Heavy- and light-chain substitutions in an antibody Fv directed at an S24/S26 peptidase domain-containing protein

The target is the peptidase S24/S26A/S26B/S26C domain-containing protein of Snodgrassella alvi, of which the sequence shown may be a single domain. All structures and binding effects described here are computed by a model; none is measured. Residues are numbered sequentially along each chain shown.

Target sequence: MVEVSEKWARNNIGNNLKSISIITASGDSMHPTFHNGDWLFVDQTINFYEGDGIYVFASAIGLKVKRLQRALNGDLWVVSDNKAYTIDVIPKSELDTIKICGKVVATLRLERI

Starting antibody Fv, the first reference (heavy and light variable domains): VH: DVQLQESGPSLVKPSQTLSLTCSVTGDFDINDGWSWIRKFPGNRLEYMGYVFYQGFTGYNPSLKSRISITRDTSKNQYYLDLNSVTTEDTATYYCANLSGEYWGQGTLVTVSA VL: DIVLTQSPATLSVTPGNSVSLSCRASQSVSKHLHWYQQKSHESPRLLIKYASTLASGIPSRFRGRGRGTRFRLSINSVETEDFGMYFCQQVRLERTTFGGGTKLEIK

Computed backbone of the complex, before any changes:
């Protein structure tokens, strides 16, 4: 169990610590922004698109962590920061089919030595 | 390996609440989630909803007013409550992980006066 | 919701012959489509994930293909253990759906 002070968490993650969940990054789709095994700190109160950023959303096969961007036509772009991946587009008429769980507000990389 | 087992009553009266438990054993990923799926007479499958370890849930809109999926992480148990059942809720109920790799054996629930 | 239409509803085949099952989506799901087998009195068994990737432990006589709105599951040289129900599932986003199924039965 790794413990951090409330002061450290407030300074580095934010003031609403009760709404923060931790998930573990999986795969390489967000390289180089974060890597497999990194801890992601997720603010659950931001369960809606509030602008460009990295969000956690539910999919039929698990939690997904992607960059979300709104196109000029109102479509939502689901972007992997690893450019080997293609952009997925959610048409504006289907925006109610995405379930945003929270916004990534901090990461913690655990590098093996 | 992950093993899932559904448990609960096999007979429920109309207007009551159907309550089922999915017990999960073995090694599983904290990013994983658990879903409930039912199979009606006539072999039609219906996805009911899910819960993640972190507590995020999502429900089929056709059931949203009647369904609740919860979890107890200390017991590694996941619960389905379906309110105000009718004979049309008679089905075999399954729990599964989100990827569909692991399924319980299913439990037949009959709704009958 | 994305509607998945499977055809045919029933397919009769003599063991040893090959078959192809169809799943059509009402809108594009890219490659986010899974196939399941369900035999009588058993739970569903994942066969194909992401349209074309064999799930662990699945024989190579099963093959999936397709993208967008049209998908197929092929079974080369059907064996007696292959008879049962086959379902497609779209997994594009949070709101997953299943097809109505194809029953594979002995001719």
């Amino acid at each position: 169990m790794v413990e951090v002070s409330e002061k450290w968490a407030r300074n580095n993650i934010g003031n609403n610590l009760k709404s923060i969940s931790i998930i573990t990054a999986s795969g390489d789709s967000m390289h180089p922004t974060f890597h497999n095994g990194d801890w992601l700190f997720v603010d659950q109160t931001i369960n809606f698109y509030e602008g460009d950023g990295i969000y956690v959303f539910a999919s039929a096969i698990g939690l997904k962590v992607k960059r979300l961007q709104r196109a000029l036509n109102g479509d939502l772009w689901v972007v992997s920061d690893n450019k080997a991946y293609t952009i997925d587009v959610i048409p504006k008429s289907e925006l109610d089919t995405i379930k945003i769980c929270g916004k990534v507000v901090a990461t913690l990389r655990l590098e093996r030595i | 390996d992950v093993q899932l087992q559904e448990s609960g009553p096999s007979l429920v009266k109309p207007s009551q609440t159907l309550s089922l438990t999915c017990s999960v054993t073995g090694d599983f990923d904290i990013n994983d989630g658990w879903s409930w799926i039912r199979k009606f007479p006539g072999n039609r499958l219906e996805y009911m909803g899910y819960v993640f370890y972190q507590g995020f849930t999502g429900y089929n809109p056709s059931l949203k007013s009647r369904i609740s999926i919860t979890r107890d992480t200390s017991k590694n148990q996941y619960y389905l409550d379906l309110n105000s059942v009718t004979t049309e809720d008679t089905a075999t109920y399954y729990c599964a992980n989100l990827s569909g790799e692991y399924w319980g054996q299913g439990t037949l629930v009959t709704v009958s006066a | 919701d994305i509607v998945l239409t499977q055809s045919p509803a029933t397919l009769s085949v003599t063991p040893g012959n090959s078959v192809s099952l169809s799943c059509r989506a009402s809108q594009s799901v890219s490659k986010h489509l899974h196939w399941y087998q369900q035999k009588s009195h058993e739970s569903p068994r994942l066969l194909i994930k992401y349209a074309s990737t064999l799930a662990s432990g699945i024989p190579s006589r099963f093959r999936g293909r397709g993208r967008g709105t049209r998908f197929r599951l092929s079974i080369n040289s059907v064996e007696t253990e292959d008879f049962g129900m086959y379902f497609c599932q779209q997994v594009r986003l949070e709101r997953t759906t299943f097809g109505g199924g194809t029953k594979l039965e002995i001719k």

The first candidate carries heavy-chain F52W + light-chain T96N. The outcome of this pair for engagement of the target is predicted to be a large loss, and the reference is retained. In the reference, heavy-chain F52 (CDR-H2) packs against target residues A58, G62 and L63, while light-chain T96 (CDR-L3) packs against target A60. In the candidate, neither new side chain is placed with confidence. Tryptophan is bulkier than phenylalanine and may not fit the same space, but the two substitutions are not separated here.

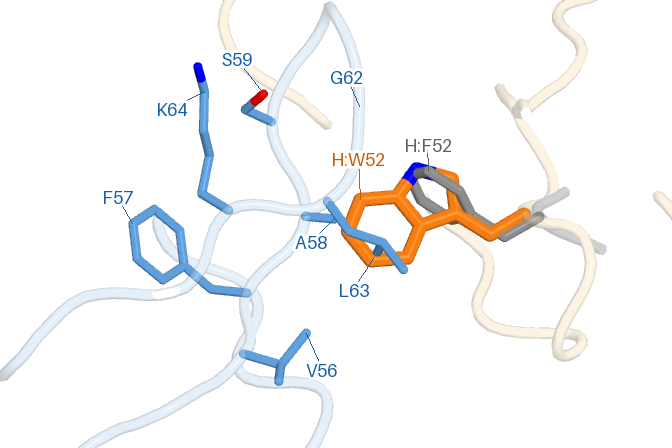
Heavy-chain F52W, with the variant laid onto the earlier design's pose; the old side chain is gray, the new one orange, and target residues, including A58, G62 and L63, are blue. Throughout, dashed lines are the polar contacts of just the one model drawn; some don't hold up in repeat predictions, and the text doesn't count them.

The next candidate carries heavy-chain F52H alone. Computationally, the binder carrying F52H binds far less favorably than the reference, which stays in place. The contacts of F52 with target A58, G62 and L63 are replaced by a histidine whose position the model cannot settle. Histidine is aromatic but more polar than phenylalanine, which probably suits these largely apolar neighbors less well.

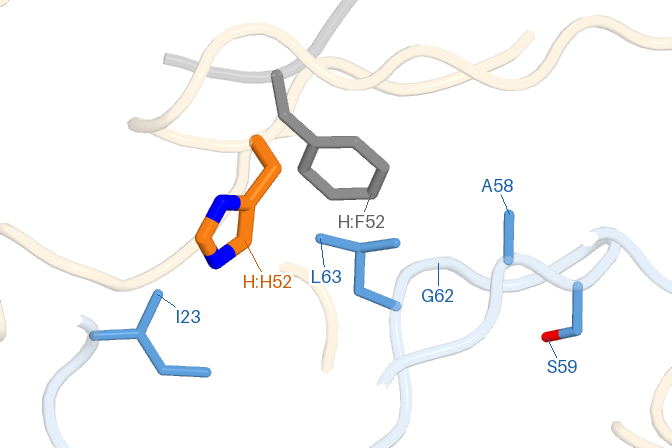
Heavy-chain F52H, drawn with target residues I23, A58, S59, G62 and L63.

Heavy-chain L98V shortens a side chain in CDR-H3. Predicted outcome of L98V: it leaves the complex with the target essentially unchanged, and the reference is kept. L98 packs against target I61; V98 packs against both A60 and I61. Around it, heavy-chain Y47 gains contact with target A60 and heavy-chain Y50 with S59 and A60, while light-chain V91 loses A60 and light-chain E94 loses A58. Both residues are apolar, so a similar result is plausible, with contacts gained in one place and lost in another.

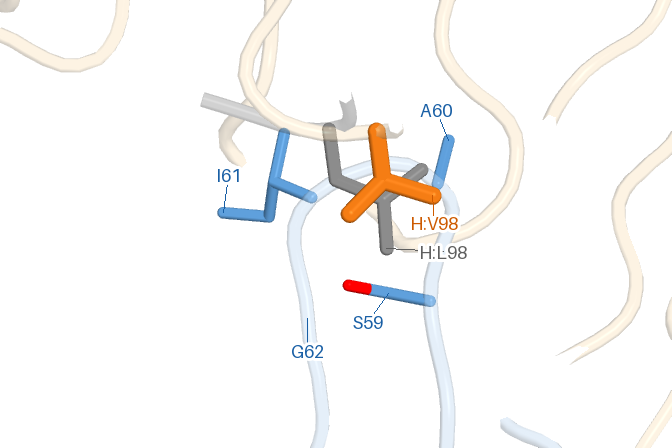
Heavy-chain L98V, drawn with target residues S59, A60, I61 and G62.

The following candidate combines two CDR-H2 substitutions, heavy-chain Y50D + F52Y. The outcome of Y50D + F52Y for engagement of the target is predicted to be a large loss, so neither is carried forward. In the reference, Y50 packs against target A58, and F52 against A58, G62 and L63. Neither D50 nor Y52 is given a dependable position. Aspartate brings a negative charge to a place where the tyrosine made an apolar contact, a likely handicap, although the share of each substitution in the loss is unknown.

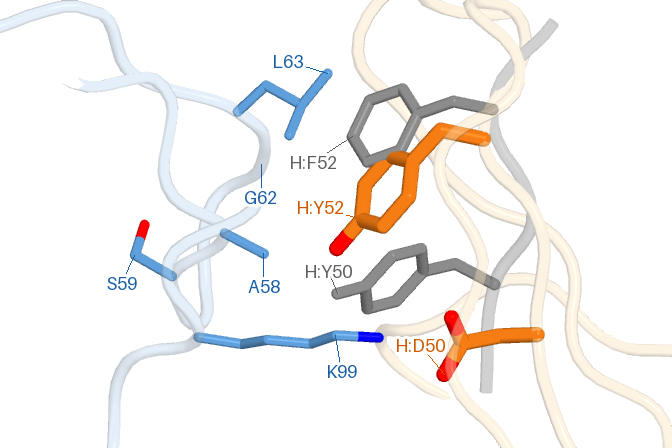
Heavy-chain Y50D and F52Y, drawn with target residues A58, S59, G62, L63 and K99.

Light-chain R92H replaces a charged residue in CDR-L3. Computationally, the binder carrying R92H binds more favorably than the reference, and it becomes the new reference. This happens despite the loss of a salt bridge between R92 and target E94; H92 makes no lasting contact of its own. Elsewhere, heavy-chain Q54 (CDR-H2) newly packs against target S21, and its side chain hydrogen-bonds to the backbone of target I22. These gains may contribute, but the contacts do not show how a change at light-chain position 92 would produce them.

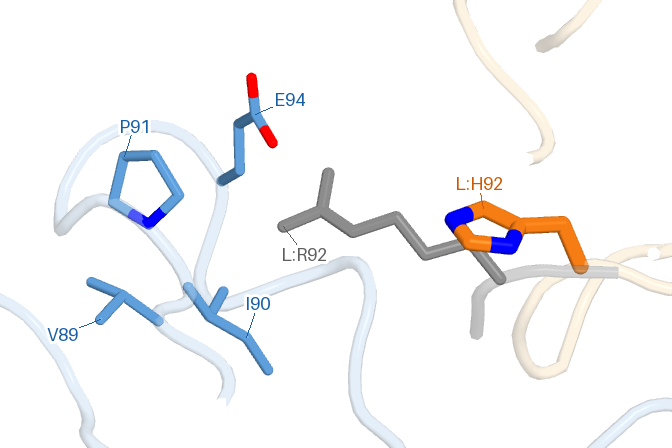
Light-chain R92H, drawn with target residues V89, I90, P91 and E94.

With R92H in place, the next candidate carries heavy-chain F52P + light-chain L93F. Predicted outcome of F52P + L93F: it strongly destabilizes the complex with the target, and the reference stands. F52 now packs against target G62 and L63, and light-chain L93 (CDR-L3) against target T97. Neither replacement is confidently placed. Proline lacks the aromatic ring that fills the F52 position, which may be costly, but the pair leaves the effect of L93F unresolved.

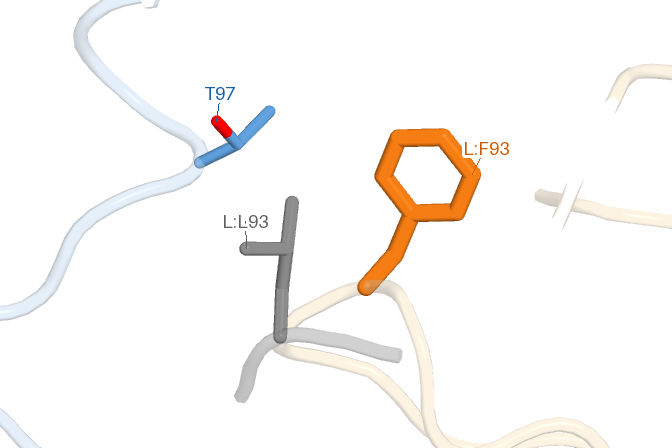
Light-chain L93F, with the variant laid onto the earlier design's pose and target residue T97 drawn.

Heavy-chain F52S tests the same CDR-H2 position by itself. The outcome of F52S for engagement of the target is predicted to be a large loss, and F52 is retained. The packing against target G62 and L63 has no reliable counterpart in the variant. Serine is small and polar, so it probably cannot replace the apolar surface of phenylalanine.

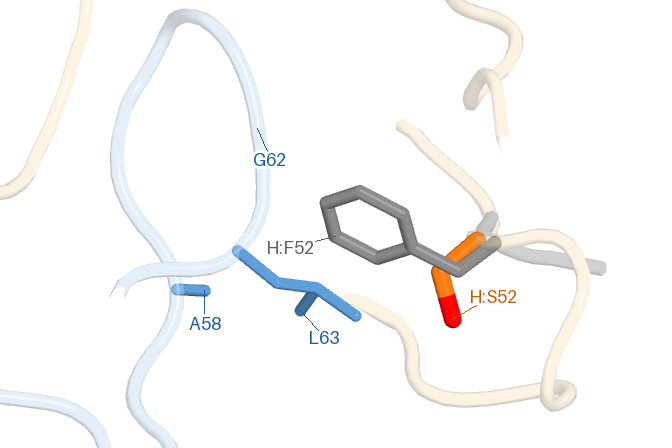
Heavy-chain F52S, with the variant laid onto the earlier design's pose and target residues A58, G62 and L63 drawn.

Heavy-chain F56A trims the other phenylalanine of CDR-H2. Computationally, the binder carrying F56A binds far less favorably than the reference, which is unchanged. F56 packs against target L63 and C101, whereas A56 has no trustworthy placement. Alanine retains little of the phenylalanine side chain, and the missing apolar bulk is a likely cause.

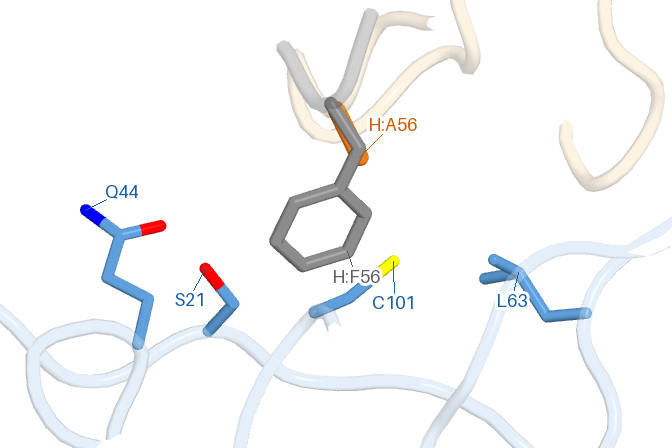
Heavy-chain F56A, with the variant laid onto the earlier design's pose and target residues S21, Q44, L63 and C101 drawn.

Light-chain L93K introduces a positive charge in CDR-L3. Predicted outcome of L93K: it destabilizes the complex with the target, and L93 is kept. Locally the variant seems to gain: L93 packs against target T97 only, while K93 packs against D96 and T97 and forms a salt bridge with D96. At the same time, heavy-chain Q54 loses its packing against target S21 and its side-chain hydrogen bond to the backbone of I22. The new attraction between opposite charges apparently does not make up for what is lost, though the contacts do not prove this balance.

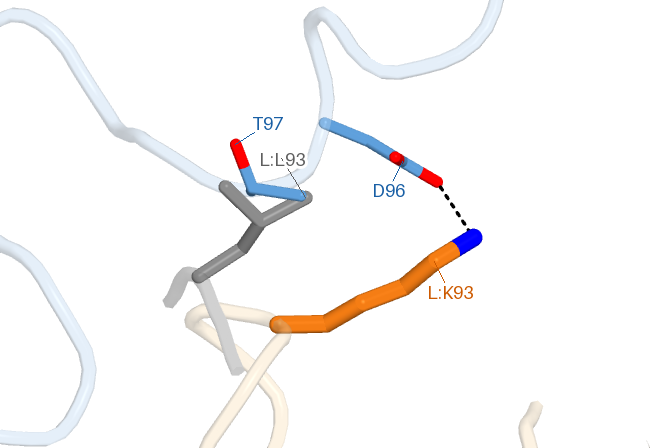
Light-chain L93K, with the old binder laid onto the new pose and target residues D96 and T97 drawn.

Heavy-chain S99T adds a methyl group in CDR-H3. The outcome of S99T for engagement of the target is predicted to be an improvement, and the substitution joins R92H in the new reference. S99 has no lasting contact with the target; T99 just grazes target I61. The extra methyl group may favor this apolar neighbor, but so faint a contact is a weak explanation for the gain.

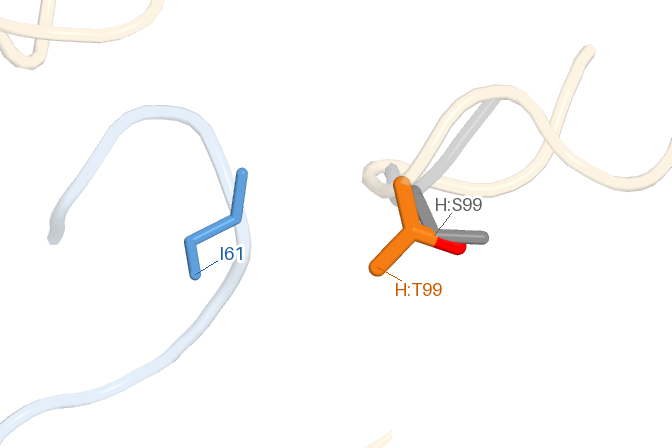
Heavy-chain S99T, drawn with target residue I61.

Heavy-chain F56I returns to CDR-H2 with a branched apolar side chain. Computationally, the binder carrying F56I binds far less favorably than the reference, and F56 remains. I56 still packs against target L63 and C101 but loses Q44. Heavy-chain I30 also loses target I22, and heavy-chain Q54 loses both S21 and its hydrogen bond to the backbone of I22. Isoleucine is apolar but has no aromatic ring, so the position seems to need the larger, flat side chain and not merely a greasy one, in keeping with the result for F56A.

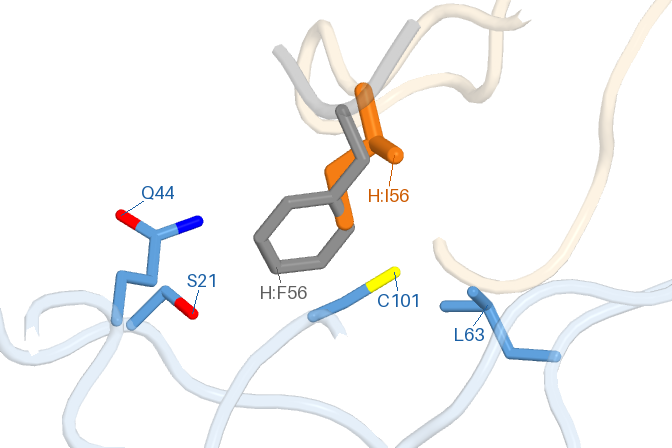
Heavy-chain F56I, drawn with target residues S21, Q44, L63 and C101.

Heavy-chain Q54F replaces a polar CDR-H2 residue with an aromatic one. Predicted outcome of Q54F: it strongly destabilizes the complex with the target, and Q54 is kept. Q54 packs against target S21 and I23, and its side chain hydrogen-bonds to the backbone of I22. F54 is not confidently positioned. A phenylalanine side chain cannot form that hydrogen bond, which may account for part of the loss.

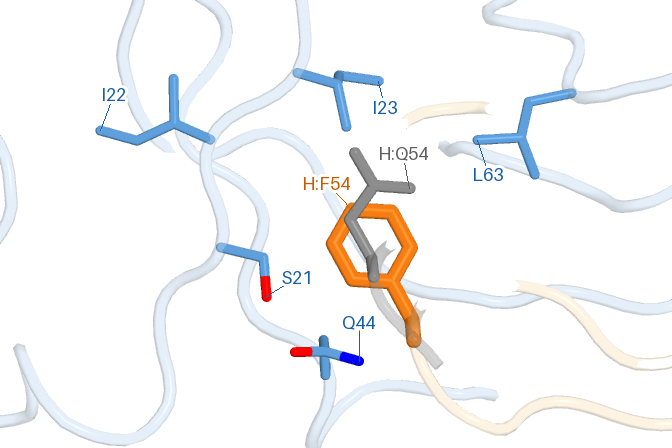
Heavy-chain Q54F, drawn with target residues S21, I22, I23, Q44 and L63.

The next candidate pairs heavy-chain L98F (CDR-H3) + light-chain Y50F (CDR-L2). The outcome of L98F + Y50F for engagement of the target is predicted to be an improvement, and both enter the reference. Heavy-chain L98 packs against target I61, whereas F98 reaches A60, I61 and G62. Light-chain Y50 has only a marginal contact with I61, whereas F50 packs against A60 and I61. The binder also shifts on the target: heavy-chain N31 exchanges a hydrogen bond to the backbone of T24 for one to S26, F52 gains A58, Q54 gains L63, and I30 loses I22 and I23. Two apolar rings meeting a mostly apolar patch offer a plausible reason, but the gain cannot be assigned to either one.

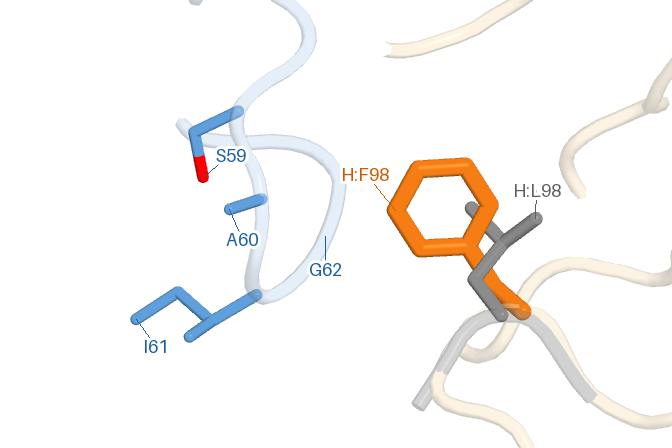
Heavy-chain L98F, with the old binder laid onto the new pose and target residues S59, A60, I61 and G62 drawn.

Light-chain A55V enlarges a small residue in CDR-L2. Computationally, the binder carrying A55V binds comparably to the reference, which keeps A55. Neither side chain makes a lasting contact with the target, consistent with the absence of a clear effect.

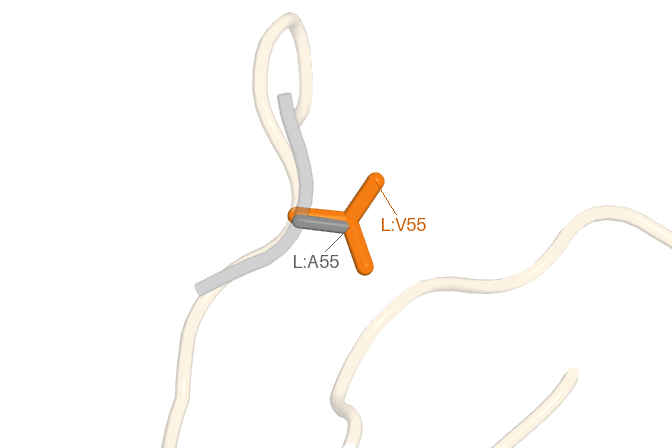
Light-chain A55V; no target residue is close enough to be drawn.

Heavy-chain N31Y changes a polar residue in CDR-H1. Predicted outcome of N31Y: it leaves the complex with the target essentially unchanged, and N31 is retained. The hydrogen bond from N31 to target S26 gives way to slight contact between Y31 and target T24 and S26. That hydrogen bond therefore appears to add little, or the tyrosine offsets its loss; the contacts do not distinguish the two.

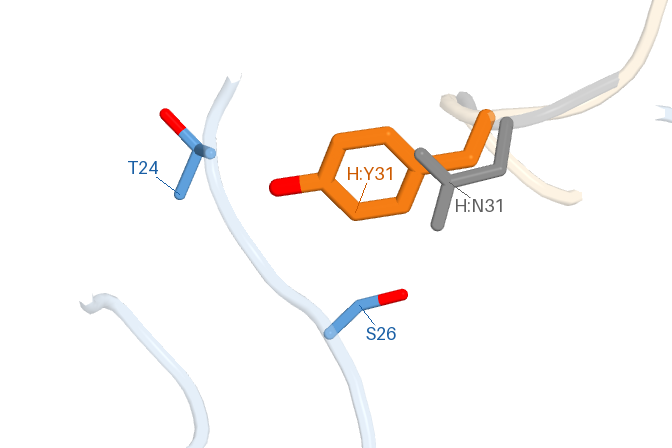
Heavy-chain N31Y, drawn with target residues T24 and S26.

The best design overall is thus the reference carrying heavy-chain L98F and S99T with light-chain Y50F and R92H, and it is predicted to bind far more favorably than the starting Fv. In its modelled complex, T99 packs against target I61, and light-chain H92 hydrogen-bonds to target D96. Light-chain S30 and H32 hydrogen-bond to target E94, the former partner of R92, and light-chain E94 forms a salt bridge with target K99.

Best design (heavy and light variable domains): VH: DVQLQESGPSLVKPSQTLSLTCSVTGDFDINDGWSWIRKFPGNRLEYMGYVFYQGFTGYNPSLKSRISITRDTSKNQYYLDLNSVTTEDTATYYCANFTGEYWGQGTLVTVSA VL: DIVLTQSPATLSVTPGNSVSLSCRASQSVSKHLHWYQQKSHESPRLLIKFASTLASGIPSRFRGRGRGTRFRLSINSVETEDFGMYFCQQVHLERTTFGGGTKLEIK

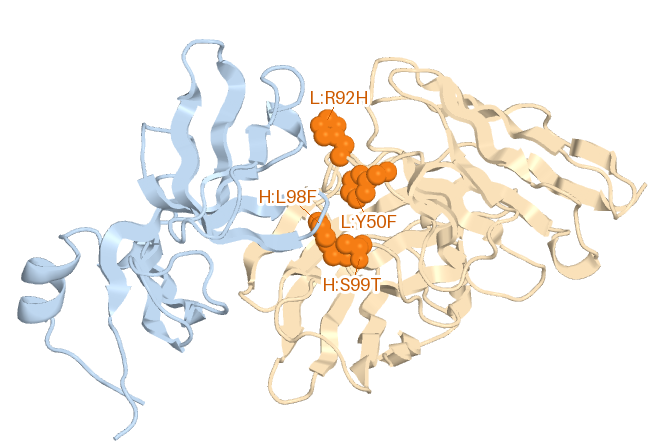
The whole complex of the best design, with the target in pale blue, the binder in pale orange, and the side chains that differ from the start as orange spheres.

Taken together, the predictions favor a binder that covers the apolar patch of target residues A58, A60, I61, G62, L63 and C101 with well-fitted apolar side chains and places polar groups around its edge. Heavy-chain positions 52 and 56 carry most of the evidence. Each calls for phenylalanine: histidine and serine alone fail at 52, as do alanine and isoleucine at 56, while tryptophan, tyrosine and proline at 52 fail only in combinations. Heavy-chain position 54 favors glutamine, which can both pack and hydrogen-bond, over phenylalanine. Facing target A60 and I61, heavy-chain position 98 accepts leucine or valine alike, and phenylalanine there is favored together with phenylalanine at light-chain position 50. Threonine is preferred to serine at heavy-chain position 99. In CDR-L3, histidine is preferred to arginine at position 92 and leucine to lysine at position 93, so an added salt bridge is not by itself a reliable guide. Heavy-chain position 31 and light-chain position 55 tolerate the changes tried. What the predictions advise against is polar or undersized replacements at heavy-chain positions 52 and 56, and trading apolar fit for a new charge at light-chain position 93.